Engineer: How does an antibody grip a surface where arginines sit near a glutamate, alongside methionines and an exposed strand backbone? The target is a copper-binding protein from Burkholderiales, and the binder is an Fv, numbered sequentially along each chain.

Target: MTEDLAEGEIRRIDASTGRVTIRHGVIKSLDMPPMTMVFHAAEPGLLSGLKVGDKVRFAAEQQQGKFIVTRIVSMP

Starting design: VH: EVQLVESGGGLVQPGGSLRLSCAASGFTISSYPIHWVRQAPGKGLEWVAEFLPDDDVAYYADSVKGRFTISADTSKNTAYLQMNSLRAEDTAVYYCAREFSFELGGIIMYALDYWGQGTLVTVSS VL: DIQMTQSPSSLSASVGDRVTITCRASQSISGNLAWYQQKPGKAPKLLIYSASRLQSGVPSRFSGSRSGTDFTLTISSLQPEDFATYYCQQSAADPWTFGQGTKVEIK

Co-folded model of the target and the binder:
Amino acid sequence: MTEDLAEGEIRRIDASTGRVTIRHGVIKSLDMPPMTMVFHAAEPGLLSGLKVGDKVRFAAEQQQGKFIVTRIVSMP
Amino acid sequence: EVQLVESGGGLVQPGGSLRLSCAASGFTISSYPIHWVRQAPGKGLEWVAEFLPDDDVAYYADSVKGRFTISADTSKNTAYLQMNSLRAEDTAVYYCAREFSFELGGIIMYALDYWGQGTLVTVSS
Amino acid sequence: DIQMTQSPSSLSASVGDRVTITCRASQSISGNLAWYQQKPGKAPKLLIYSASRLQSGVPSRFSGSRSGTDFTLTISSLQPEDFATYYCQQSAADPWTFGQGTKVEIK
Repeated sequence: MTEDLAEGEIRRIDASTGRVTIRHGVIKSLDMPPMTMVFHAAEPGLLSGLKVGDKVRFAAEQQQGKFIVTRIVSMP
Repeated sequence: EVQLVESGGGLVQPGGSLRLSCAASGFTISSYPIHWVRQAPGKGLEWVAEFLPDDDVAYYADSVKGRFTISADTSKNTAYLQMNSLRAEDTAVYYCAREFSFELGGIIMYALDYWGQGTLVTVSS
Repeated sequence: DIQMTQSPSSLSASVGDRVTITCRASQSISGNLAWYQQKPGKAPKLLIYSASRLQSGVPSRFSGSRSGTDFTLTISSLQPEDFATYYCQQSAADPWTFGQGTKVEIK
């Protein structure tokens, strides 16, 4: 079953640390309201091709006190 | 000393155009998003637009989307608000303001820490 | 949009009074709230960010607090220079929104 994806907009990408800042809507899986958060990419290359201003759909989890993006795609 | 100075306001007819400037000093605008906030006479504050100069990315309130364009010239340390198809309800003092951000526990907190003095735009026949 | 409902819309108080202004968000914004002071004919000035953090140069008689979606600005001992209109503002979601303002008049 496809997981519900959150929606957001890329505010910053820090490729050297694998971090992405997303101004996002509700994240149901984390019971989170709209806000802007810093996420860590789950694996190298996940953020490839993304840029500031991109609208995205993404999956996120919380691991060891960090917020992790496990899947992220641009919305045309 | 951080300072923002707006200019370019004035009287304009409905349907007309006007370009506002926001000259920054004491910081480089490429390092901070710049916002425009307006205040109609005797009314409260209304957010208008946000601009990320380093990325050339802008966001607009629905009430101005398609009519207003925000931009910057980083070599002049100046942001601009191009206002087209002006309406009577656009009459306001227009402020530019600097965005301050702060990360706390993975969450980004925001505020507008420095504001210009404002420039009055009057849209009237 | 997130609505910010501010109360009261105006108040009159004496120098030395404790003044509280309330701002309620229509949904959770966590701590993404700022308070601004605006004196007549002047630009707004940041007082409080992140719900409770005092901006540099702001007198310690100003404080902010949060309980859920209810936010409070407190002036512990009102001074003559505190005559102004106060606005809350959320930055959790686009578009950023302000409360309607609270005008504080000094008797």

Analyst: It has to suit both mixed charges and nonpolar patches. All structures and outcomes here are computed predictions, not measurements, and real binding may differ.

Engineer: The starting design is our template. With glycine in place of heavy Leu52 and glutamate in place of light Asp94, should we expect improvement?

Analyst: No, expect a large decline. In the template, Leu52 in CDR-H2 rests against target Arg11, and Asp94 in CDR-L3 forms a salt bridge with target Arg23. The variant has no reliable placement. Lost packing or a longer acid could be responsible.

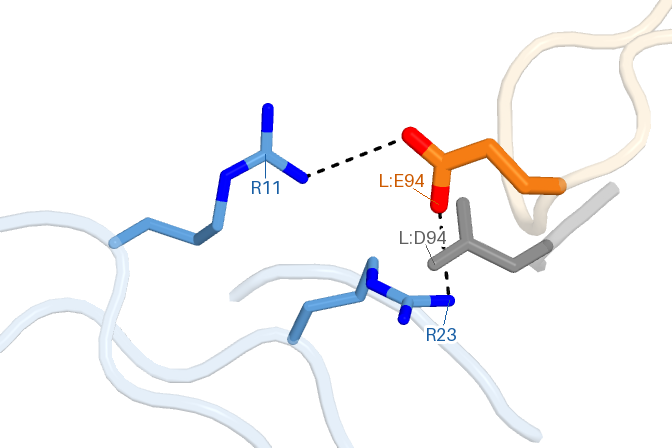
Glutamate in place of light Asp94 near target Arg11 and Arg23, with the old side chain gray, the new orange and target residues blue. Each close-up shows one of several predicted models, with close polar atoms joined by dashes; the text goes by what most predictions agree on, which may be fewer bonds.

Engineer: Would leucine in place of heavy Glu103 and tryptophan in place of heavy Tyr110, both in CDR-H3, mature affinity?

Analyst: No, predicted affinity erodes sharply. Glu103 pairs with target Arg19 and touches target Val38, while Tyr110 lies against target Thr36. The variant removes a charge and adds bulk, but its pose is too uncertain to show new contacts.

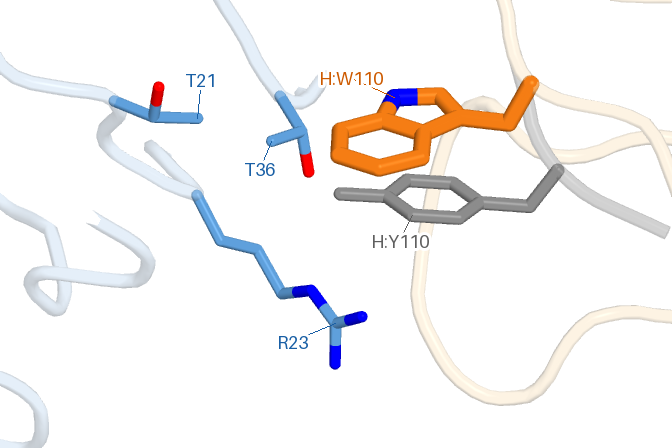
Tryptophan in place of heavy Tyr110, with target Thr21, Arg23 and Thr36.

Engineer: Is binding tighter or looser with threonine in place of heavy Val57 and arginine in place of light Ser30?

Analyst: Much looser, by prediction, with no dependable pose. Val57 in CDR-H2 covers target Val52 and Gly53, and Ser30 in CDR-L1 grazes target Met35. Both mutations put more polar groups near nonpolar surface, which may be the cost.

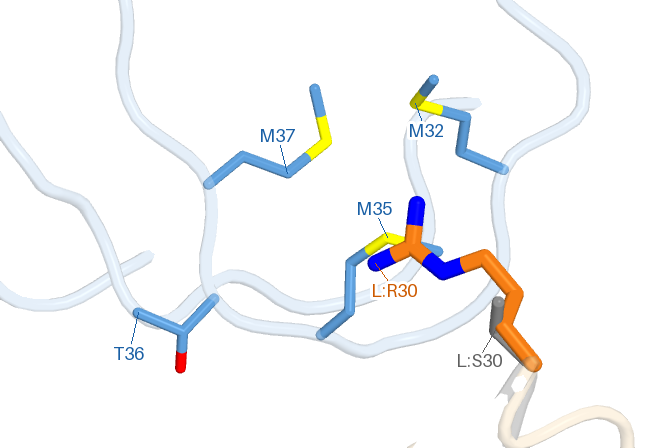
Arginine in place of light Ser30, overlaid on the template's pose, with target Met32, Met35, Thr36 and Met37.

Engineer: With tyrosine in place of heavy Asp55 and valine in place of light Ala92, does the binder hold on differently?

Analyst: Yes, its modelled hold is far weaker. Asp55 in CDR-H2 meets target Val52, and Ala92 in CDR-L3 brushes target Arg23, Pro34 and Met35. Larger side chains might not fit, though their contacts are unresolved.

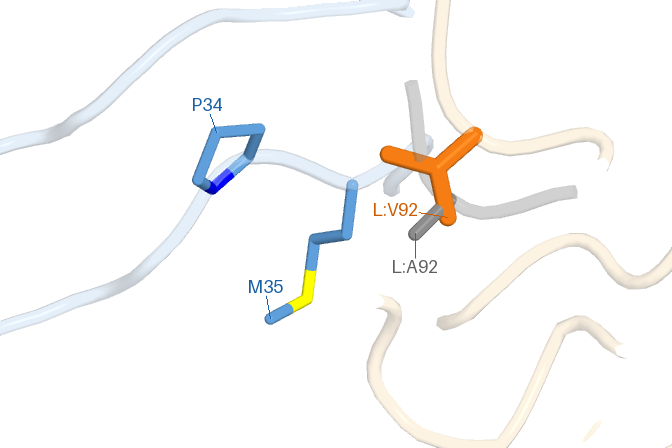
Valine in place of light Ala92, with target Pro34 and Met35.

Engineer: Should isoleucine in place of heavy Glu50, together with tyrosine in place of heavy Asp55, go into affinity maturation?

Analyst: No, they severely undermine predicted binding. Glu50 in CDR-H2 bridges to target Arg11 and Arg23, which isoleucine cannot do, and no clear pose emerges. However, Tyr55 appears in both this variant and the previous one, so the lost charge cannot take sole blame.

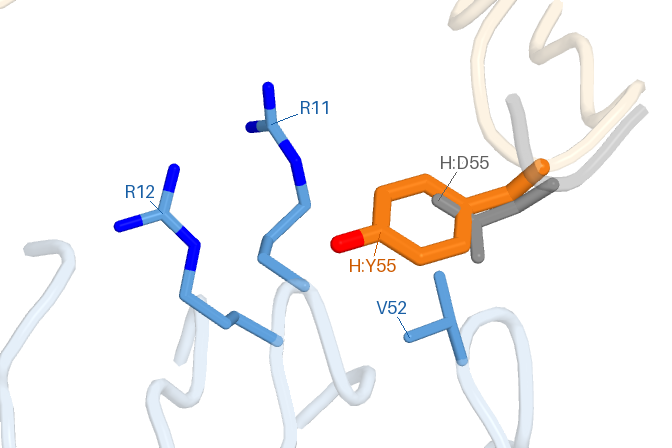
Tyrosine in place of heavy Asp55, with target Arg11, Arg12 and Val52.

Engineer: What is expected from leucine in place of heavy Glu103 alone?

Analyst: Decline. Leucine could in principle touch target Val38, but cannot pair with target Arg19, and the pose becomes uncertain. That suggests the salt bridge matters. The drop is smaller than when heavy Trp110 accompanies it, so the tryptophan probably adds its own cost.

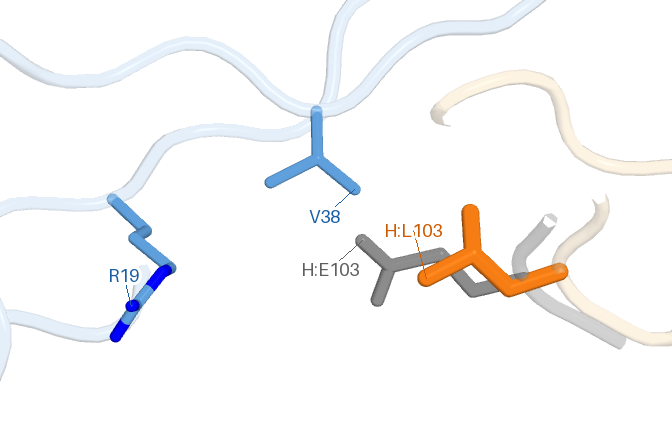
Leucine in place of heavy Glu103, with target Arg19 and Val38.

Engineer: If we introduce threonine in place of heavy Val57 and proline in place of heavy Tyr59, should the binder improve?

Analyst: No, expect a steep decline. Tyr59 in CDR-H2 leans on target Glu9, and Val57 on target Val52 and Gly53. The variant cannot be placed with confidence. Proline may distort the backbone, and threonine is again suspect, but neither is isolated.

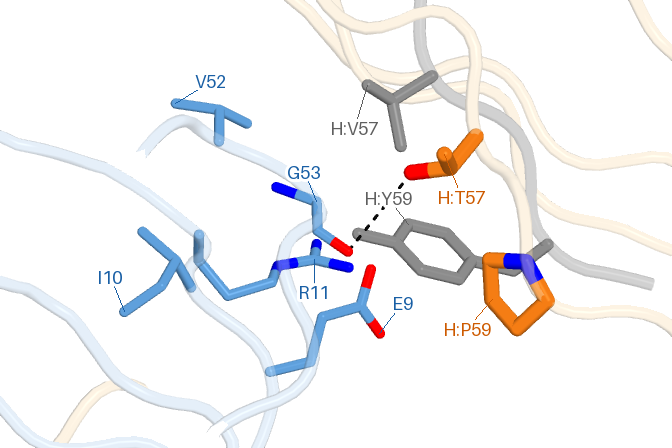
Threonine in place of heavy Val57 and proline in place of heavy Tyr59, with target Glu9, Ile10, Arg11, Val52 and Gly53.

Engineer: Would methionine in place of heavy Ile107, in CDR-H3, count as affinity-maturing?

Analyst: Yes, predicted affinity rises, and this becomes the template. Both side chains nestle against target Met35 and Met37, while light Ala93 loses its contact with target Pro34. The contacts alone don't explain the gain; perhaps a flexible, unbranched chain fits the methionines better.

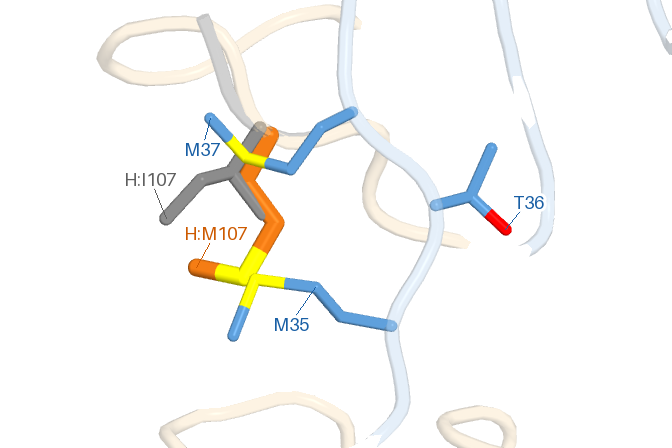
Methionine in place of heavy Ile107, with target Met35, Thr36 and Met37.

Engineer: With glutamine in place of heavy Tyr110 and asparagine in place of light Asp94, does it bind more tightly or more loosely?

Analyst: More tightly, as modelled, and both join the template. Gln110 only skims target Arg11 and Thr36, giving up tyrosine's packing. Asn94 stays against target Arg23, trading the salt bridge for a hydrogen bond, and removes a negative charge near target Glu9. Relieved repulsion is plausible, though either mutation could supply the gain.

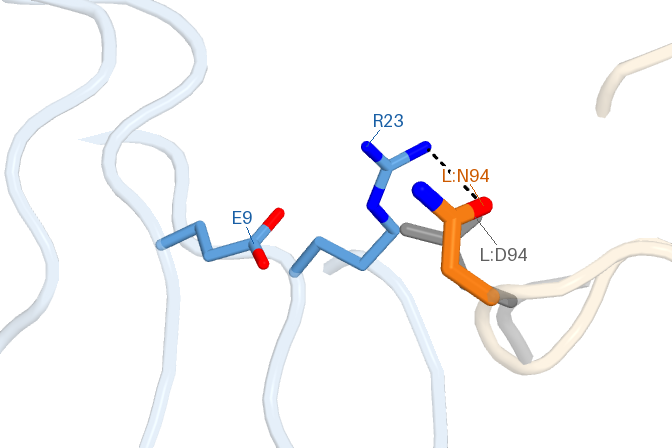
Asparagine in place of light Asp94, with target Glu9 and Arg23.

Engineer: Does tyrosine in place of heavy Glu103 change the hold?

Analyst: Yes, the predicted hold weakens greatly. Tyrosine cannot keep the salt bridge to target Arg19, and no trustworthy pose remains. With leucine also unfavorable, this position seems to need its charge.

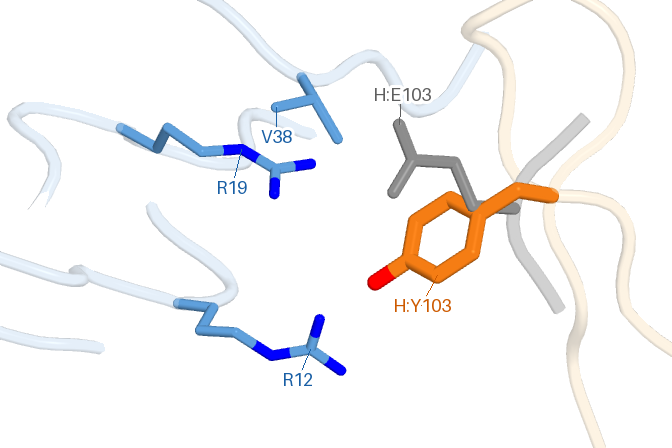
Tyrosine in place of heavy Glu103, overlaid on the template's pose, with target Arg12, Arg19 and Val38.

Engineer: Do arginine in place of heavy Tyr59 and alanine in place of light Ser30 belong in the maturation round?

Analyst: Yes, they boost predicted binding and enter the template. Where tyrosine simply touches target Glu9, Arg59 forms a salt bridge, and it also hydrogen-bonds to the backbone of target Gly53. Ala30 grazes target Met35, where serine in the outgoing template has no lasting contact.

There are costs: Arg59 sits near target Arg23, heavy Glu50 now lies near target Glu9, heavy Glu99 loses a salt bridge with target Arg11, and light Asn94 loses its hydrogen bond. Arginine's new bonds may outweigh these, though alanine could contribute.

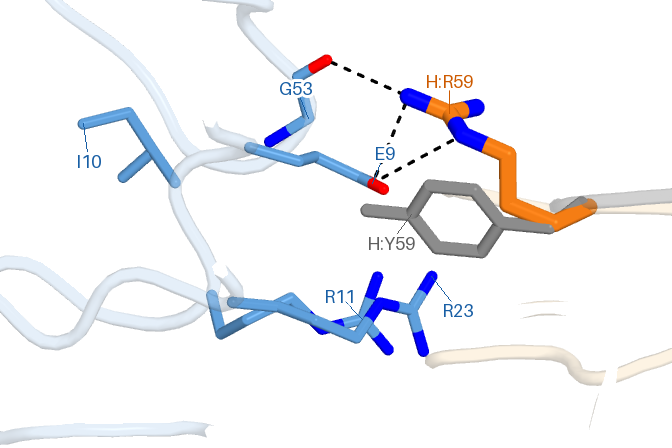
Arginine in place of heavy Tyr59, with target Glu9, Ile10, Arg11, Arg23 and Gly53.

Engineer: Briefly, what follows from tyrosine in place of heavy Arg59 and aspartate in place of light Asn94?

Analyst: A large predicted decline. These reversions remove arginine's bonds to target Glu9 and Gly53 and return an acid to Glu9's neighborhood. Asp94 regains its salt bridge with target Arg23, and heavy Glu50 no longer crowds Glu9, but that apparently doesn't compensate. The charges facing Glu9 seem important.

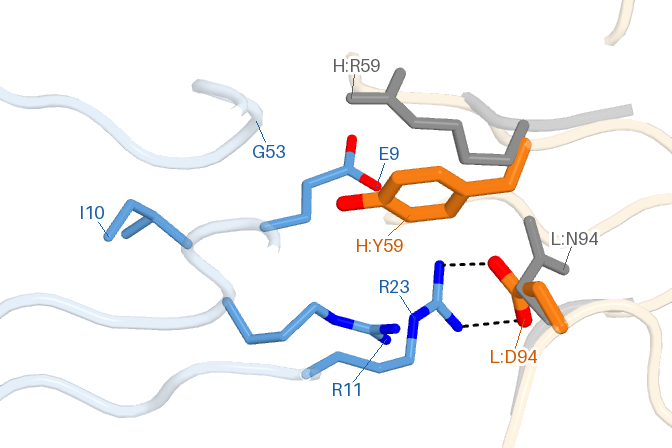
Tyrosine in place of heavy Arg59 and aspartate in place of light Asn94, with target Glu9, Ile10, Arg11, Arg23 and Gly53.

Engineer: Should we expect improvement from aspartate in place of heavy Ser31, in CDR-H1?

Analyst: No, expect no meaningful change. Neither residue keeps contact with the target, so the added charge presumably finds no partner. The template keeps serine.

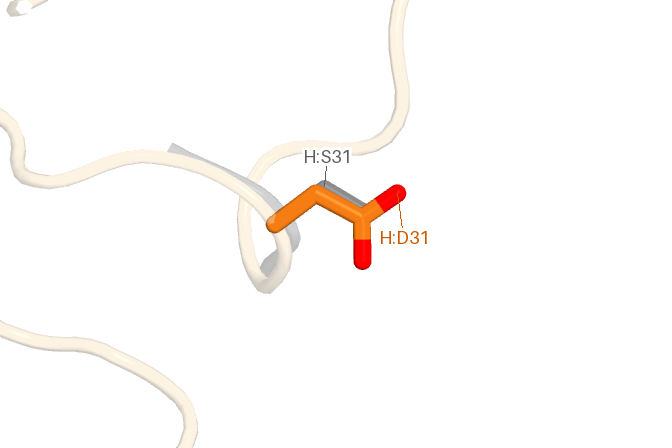
Aspartate in place of heavy Ser31, with no target residue close enough to draw.

Engineer: Would leucine in place of heavy Ile108 and alanine in place of light Ser28 mature affinity?

Analyst: No, computed affinity falls sharply. In CDR-H3, Leu108 keeps isoleucine's backbone hydrogen bond and packing with target Thr36, but leaves target Val38 for Arg11 and Thr21. In CDR-L1, Ala28 touches target Pro33 as serine does.

Heavy Glu50 loses its bridge to target Arg11. Yet heavy Glu99 and Glu103 gain bridges to target Arg11 and Arg12 respectively, light Asn94 regains its hydrogen bond, and like-charge contacts ease. These mixed changes don't clearly explain the drop.

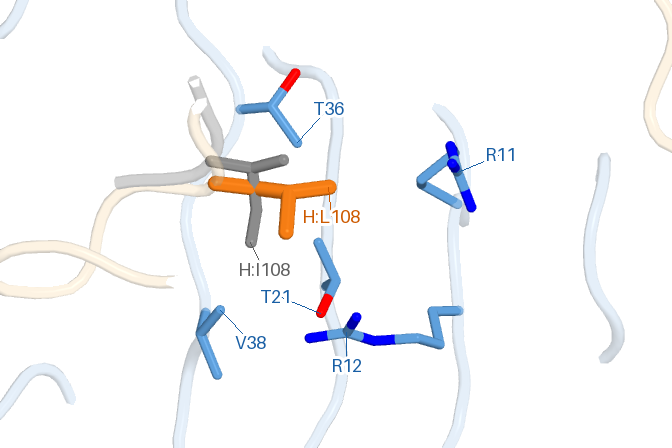
Leucine in place of heavy Ile108, with target Arg11, Arg12, Thr21, Thr36 and Val38.

Engineer: Is binding tighter or looser with aspartate in place of heavy Ser31 and threonine in place of light Ser91?

Analyst: Neither; it is predicted to bind about as well, so the template stands. Ser91 in CDR-L3 makes a backbone hydrogen bond to target Arg23 in the starting design, but in this template neither position engages the target steadily, before or after mutation.

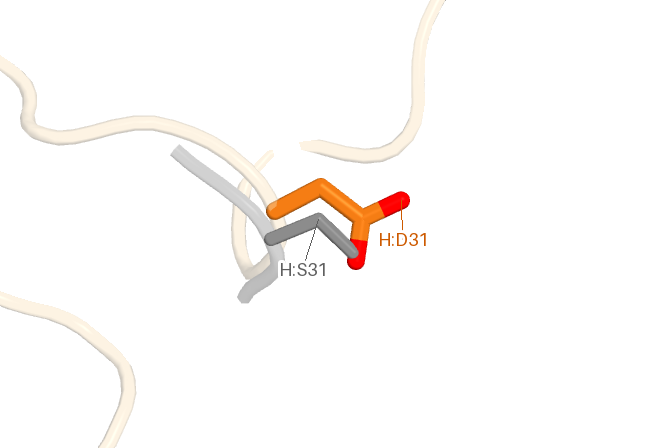
Aspartate in place of heavy Ser31, with no target residue within drawing range.

Engineer: Which design is best overall?

Analyst: The one carrying heavy Arg59, Met107 and Gln110 with light Ala30 and Asn94. It is predicted to be far better than the start, with moderate confidence in its interface.

Final design: VH: EVQLVESGGGLVQPGGSLRLSCAASGFTISSYPIHWVRQAPGKGLEWVAEFLPDDDVARYADSVKGRFTISADTSKNTAYLQMNSLRAEDTAVYYCAREFSFELGGMIMQALDYWGQGTLVTVSS VL: DIQMTQSPSSLSASVGDRVTITCRASQSIAGNLAWYQQKPGKAPKLLIYSASRLQSGVPSRFSGSRSGTDFTLTISSLQPEDFATYYCQQSAANPWTFGQGTKVEIK

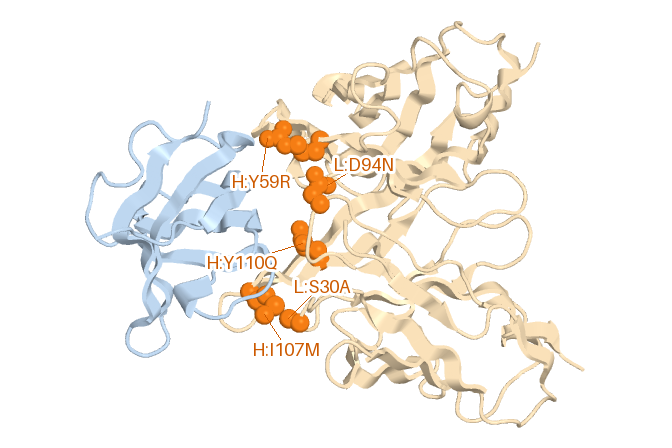
The whole final complex, with the target pale blue, the binder pale orange and side chains that differ from the start as orange spheres.

Engineer: What does this target want from a binder?

Analyst: The predictions favor charges matched locally: glutamate at heavy 103 for target Arg19, glutamate at heavy 50 for target Arg11 and Arg23, and arginine at heavy 59 with a neutral amide at light 94 around target Glu9.

They also favor methionine at heavy 107 against target Met35 and Met37, flanked by heavy Gly106 and Ile108, whose backbones bond to target Val38 and Thr36. Heavy Leu52, Asp55 and Val57 and light Ser28 supply surrounding packing.

They disfavor removing the acid at heavy 103. On the weaker evidence of paired mutations, they also disfavor an acid at light 94 and, in the heavy chain, glycine at 52, tyrosine at 55, threonine at 57, proline at 59, leucine at 108 and tryptophan at 110.